The binder covers a surface of bacterial alkaline-shock protein formed by a helix, the edge of a neighbouring strand and the adjoining loops.

Target sequence: MIQARDLGRIEVSRHVVATIAGHAAAGCYGVVAMAARGLRDGLAERLHRDKLHRGVEVEVREDGIAVSLYVIVEYGTRVSEVAHNLSNAVRYSVERTLGLPVVEVNVNVQGIHISGGSGS

Starting binder, 64 residues: SSEELDEEFDRRIIEFLKRHGAIIINNEMLELFDEFDAASPERKKELMPIIMKKMEEIWEAYNQ

The binder's short strand pairs with the target's strand, while its first two helices lie against the surrounding surface. All structures and outcomes here are computed, not measured. Each mutant is compared with the parent sequence, the best design so far, and mutations always refer to the binder.

## Mutant 1

L17N, I25A and F33E replace residues that rest, respectively, on target V109, G111 and I112; A83 and V107; and S80. As I read the prediction, this is a large loss for binding. No reliable bound arrangement emerges, plausibly because so much nonpolar packing disappears at once.

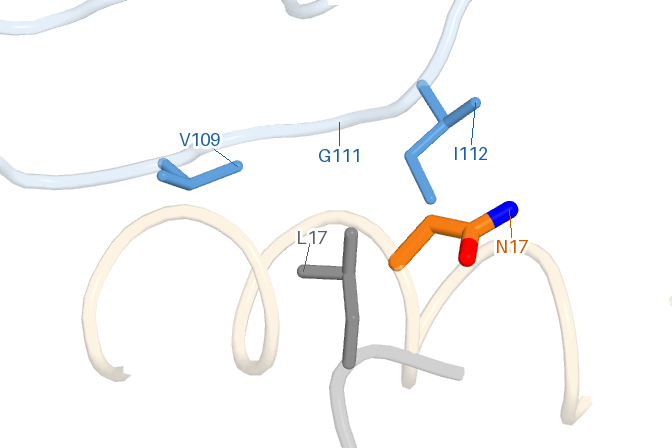
L17N laid onto the parent's pose beside target V109, G111 and I112, with the old side chain gray, the new orange and target residues blue. Here and below, any dashes link polar atoms that lie close in one sampled model; only those that persist from model to model count as bonds in the text.

## Mutant 2

A22F alters a loop grazing target V109 and Q110, I25K a strand residue against target A83 and V107, and D37L a salt-bridge partner of target R78. With these introduced, binding is expected to weaken greatly. The binder cannot be placed confidently. Burying lysine is one possible cause, though it is not isolated.

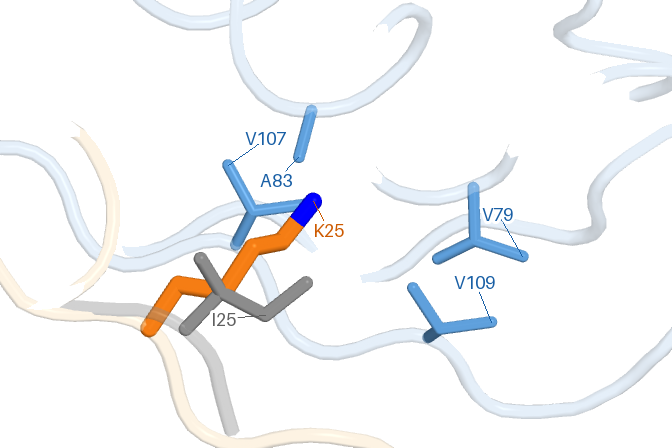
I25K laid onto the parent's pose, with target V79, A83, V107 and V109.

## Mutant 3

E60D shortens a third-helix residue that has no lasting target contact. Predicted affinity holds about steady, and the parent stays. Aspartate also sits clear of the target, which probably explains the indifference, although binder A22 now leans on target Q110.

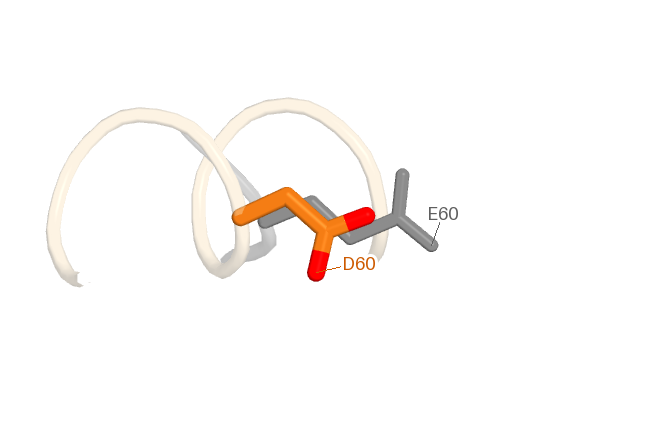
E60D, with no target residue near enough to draw.

## Mutant 4

A22F returns with N27M, D34Y and D37W. Binder N27 hydrogen-bonds to the backbone of target V103 and V105, D34 to target H84, and D37 pairs with target R78. Introducing the set sharply decreases predicted affinity. The complex is poorly defined, perhaps because bulky groups replace several polar links.

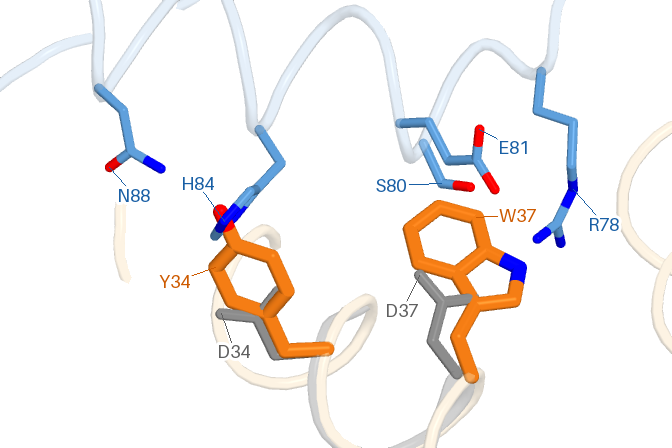
D37W and D34Y laid onto the parent's pose, near target R78, E81 and H84.

## Mutant 5

G21T and N26T change loop residues that skim the target strand, while N27K replaces the asparagine bonded to the target backbone. Together they are predicted to strongly disfavor complex formation. No dependable pose results; lysine might be repelled by nearby target R91, but the threonines could also contribute.

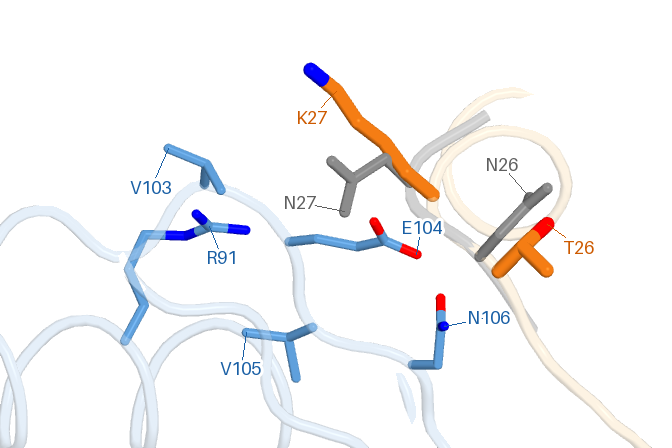
N27K and N26T, with target R91 and V103 through N106.

## Mutant 6

N27L alone replaces that asparagine, which also lies against target E104. Bearing it, the binder is predicted to bind far less strongly. Leucine keeps the E104 contact but loses both hydrogen bonds, suggesting that this site needs polarity as well as a similar size.

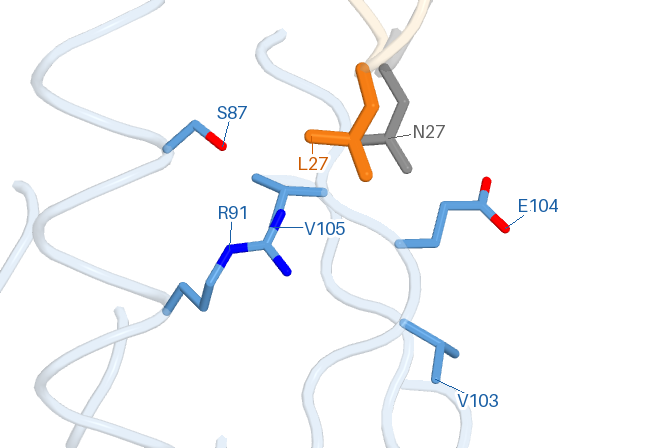
N27L, with target R91, V103, E104 and V105.

## Mutant 7

D10K reverses the charge of a first-helix residue salt-bridged to target R78. I read this as a large predicted loss for binding. The binder has no settled placement, probably because lysine and arginine repel each other.

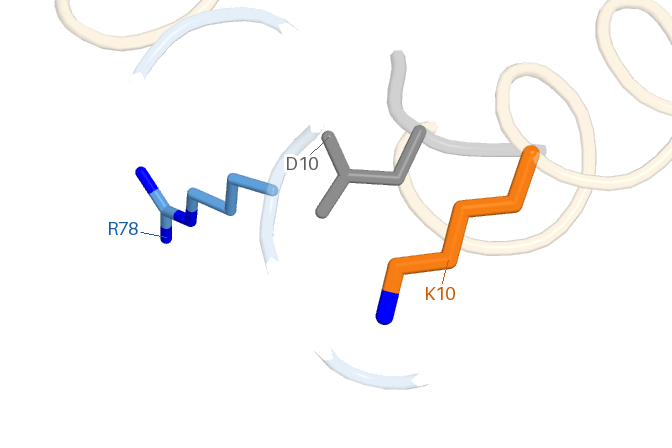
D10K beside target R78.

## Mutant 8

D10N neutralizes the same aspartate, K18Q changes a residue without steady contact, and A22G trims the loop near target V109 and Q110. With these introduced, binding is expected to stay about the same, so none is kept. N10 hydrogen-bonds to the backbone of target T77 and V79, which may offset the lost salt bridge.

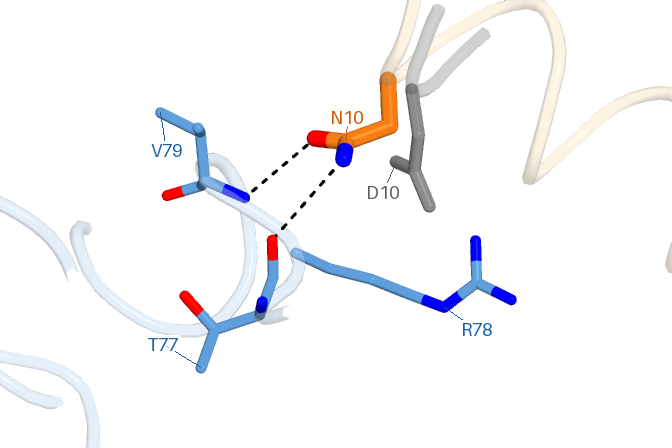
D10N, with target T77, R78 and V79.

## Mutant 9

F9Y alters a residue brushing target R78 and S80, I23E one paired with the backbone of target V109, and L30H one seated on target A83 and H84. Under these mutations, predicted affinity drops steeply. No trustworthy pose remains, possibly because polar groups at 23 and 30 suit their nonpolar surroundings poorly.

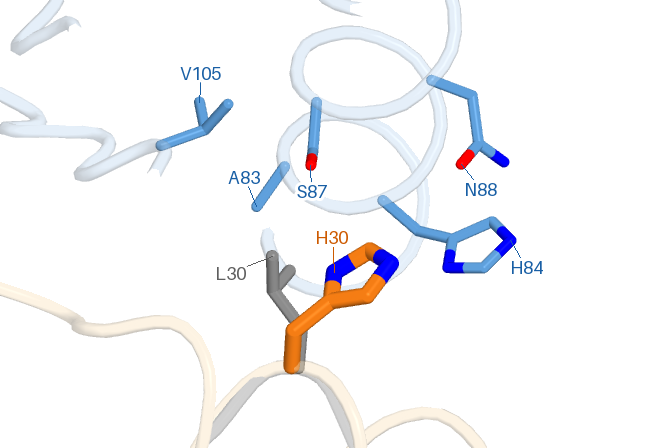
L30H laid onto the parent's pose, near target A83, H84 and S87.

## Mutant 10

D6A and F9L shrink residues beside target R78, I13V shortens a contact with target V79, and I23V alters the partner of target V109. Introducing them leaves predicted affinity essentially unchanged, and the parent stays. Packing around R78 thins, but V13 still meets V79 and V23 retains its backbone bond, which apparently suffices.

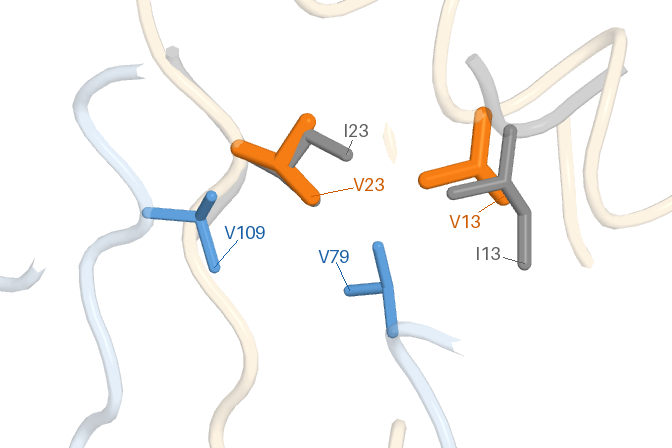
I23V and I13V, with target V79 and V109.

## Mutant 11

L17I reshapes the first-helix side chain lying on target V109, G111 and I112. It is predicted to favor complex formation and enters the parent sequence. I17 keeps V109 and I112, while binder A22 and I23 gain packing against target Q110 and V109, respectively. Branching closer to the backbone may let these neighbours settle better.

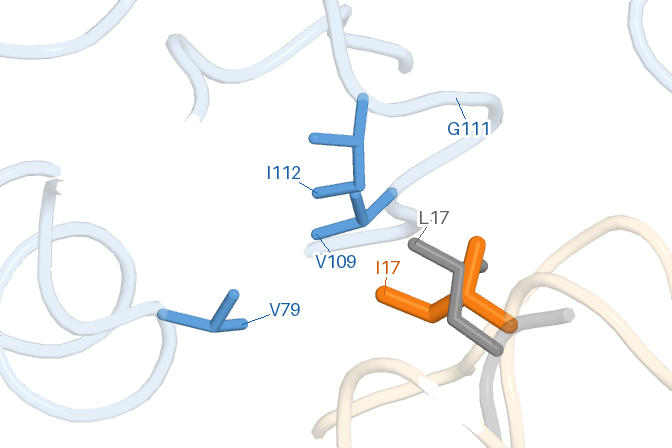
L17I, with target V79, V109, G111 and I112.

## Mutant 12

I25G and L30H replace two residues covering target A83, and N27R replaces the asparagine bonded to target V103. Bearing these, the binder is predicted to bind much less strongly. Its position becomes uncertain. Glycine may loosen the strand, arginine may repel target R91, and histidine may pack poorly.

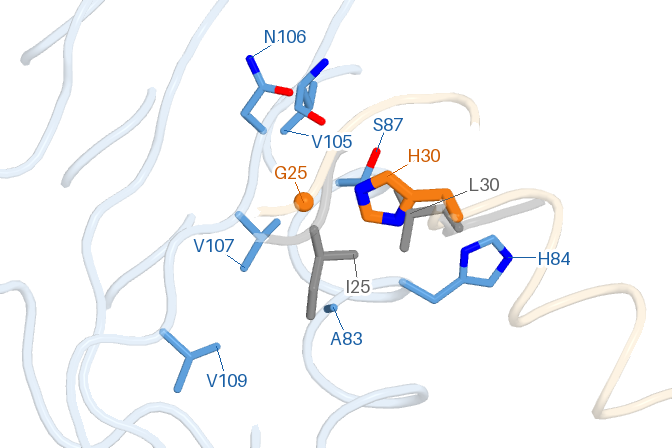
I25G and L30H laid onto the parent's pose, near target A83, H84 and V107.

## Mutant 13

Y62K replaces a third-helix tyrosine that only grazes target R37 and Y70. The way I see it, this is a predicted gain for binding, and it is carried forward. Lysine merely brushes target E57 and Y70, so the contacts do not explain the gain.

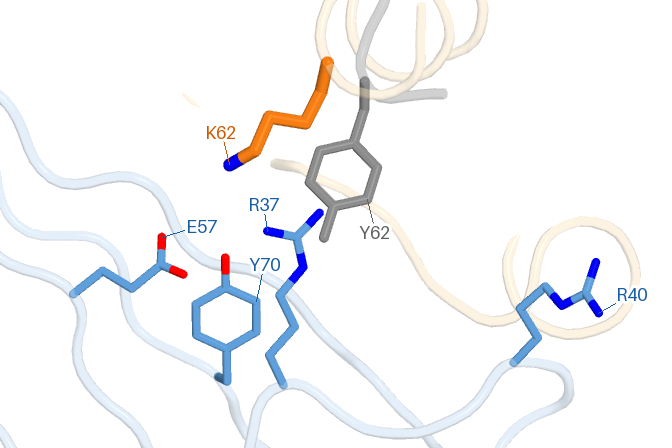
Y62K, with target R37, R40, E57 and Y70.

## Mutant 14

D6H and D34N change residues now only skimming target R78 and H84, respectively, while A22L enlarges the alanine against target Q110. With these introduced, binding is expected to weaken. H6 meets R78, L22 meets target N108 and Q110, and contacts form with target Y75 and S80. However, binder D10 loses its salt bridge, a cost that may outweigh these additions.

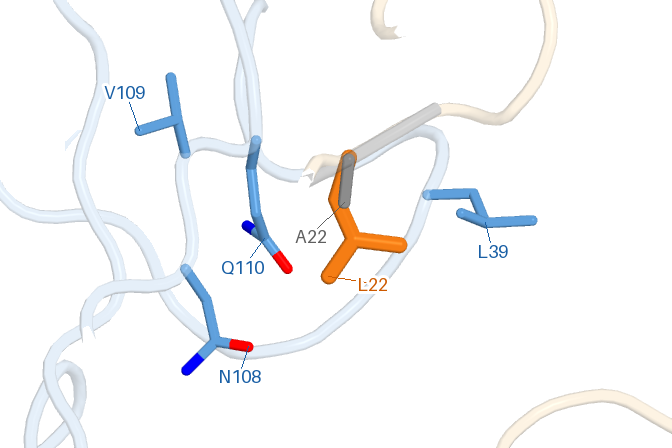
A22L, with target L39, N108, V109 and Q110.

## Mutant 15

I14V shortens a residue currently without steady contact, I23V trims one against target V109, and N27D charges the position touching target V103 and E104. Under these mutations, predicted affinity goes up, and all three are kept. The valines change no contacts, while D27 trades its backbone bond for a salt bridge with target R91. That pairing is a plausible cause, though untested alone.

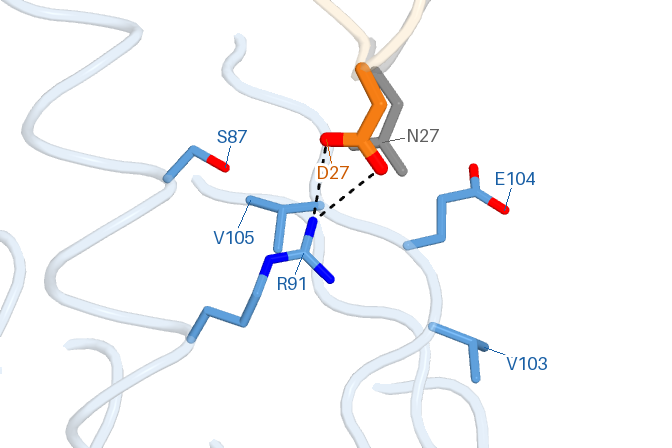
N27D, with target S87, R91, V103 and E104.

## Mutant 16

L30W enlarges the residue on target A83 and H84, F33I removes the ring against target S80, and K62D reverses a charge now clear of the target. Introducing them greatly decreases predicted affinity. No convincing complex forms; tryptophan may crowd the target helix, but the three effects cannot be separated.

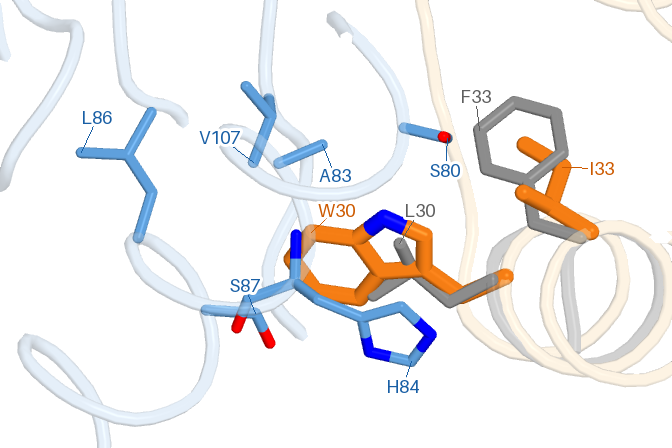
L30W and F33I laid onto the parent's pose, near target S80, A83 and H84.

## Mutant 17

F9L and D10N alter a light contact and a salt bridge with target R78, A22G removes a methyl against target Q110, and E31R changes a residue without steady contact. The combination is predicted to favor complex formation and becomes the parent. N10 again bonds to the backbone of target T77 and V79, while binder D37 also loses its bridge to R78. Since D10N and A22G appeared in a neutral mutant earlier, the contacts leave the gain unexplained.

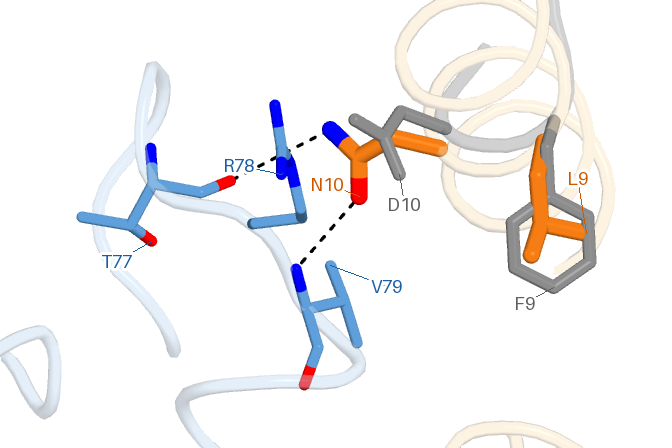
D10N and F9L, with target T77, R78 and V79.

## Mutant 18

N26S shortens a loop residue skimming target V105 and N106. Bearing it, the binder is predicted to bind with about unchanged strength, and it is not kept. Serine remains peripheral, probably explaining the tolerance, although binder D27 gains a hydrogen bond to the V105 backbone.

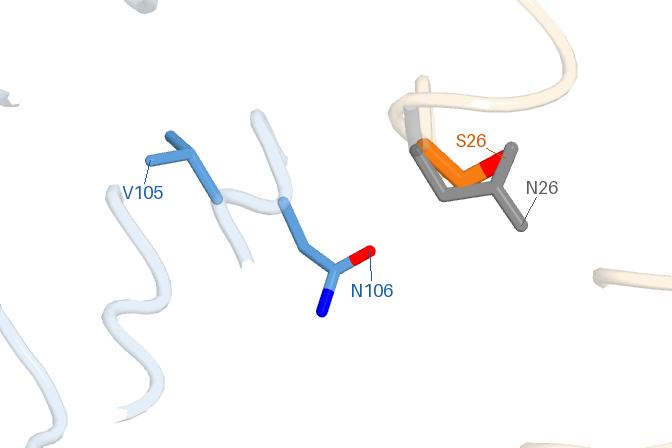
N26S, with target V105 and N106.

## What the target wants

The best design is mutant 17, predicted to bind far better than the start. It carries F9L, D10N, I14V, L17I, A22G, I23V, N27D, E31R and Y62K.

Final sequence: SSEELDEELNRRIVEFIKRHGGVIINDEMLRLFDEFDAASPERKKELMPIIMKKMEEIWEAKNQ

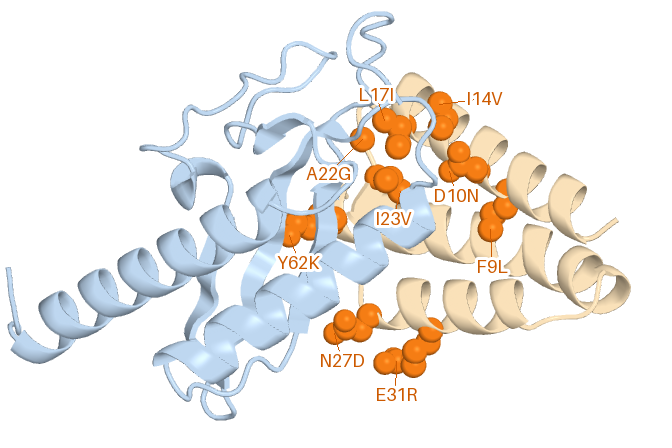
The final complex, target pale blue and binder pale orange, with side chains that differ from the start as orange spheres.

The predictions favor a binder strand with valine or isoleucine at 23 and isoleucine at 25, paired with the backbone of target V109 and V107. Nonpolar side chains surround it: binder 13 on target V79, 14 on I112, isoleucine at 17 on V109 and I112, leucine at 30 on A83 and H84, and phenylalanine at 33 on S80.

At the edges, they favor short polar residues: asparagine or aspartate at binder 10 for target T77 through V79, and aspartate or asparagine at 27 for target R91 or the nearby backbone. Binder D34 adds a hydrogen bond to target H84.

They disfavor lysine at binder 10 and leucine at 27, each damaging alone. Combined mutations also argue, less directly, against long or positive residues at 27, stripping or charging the strand side chains, and histidine or tryptophan at 30.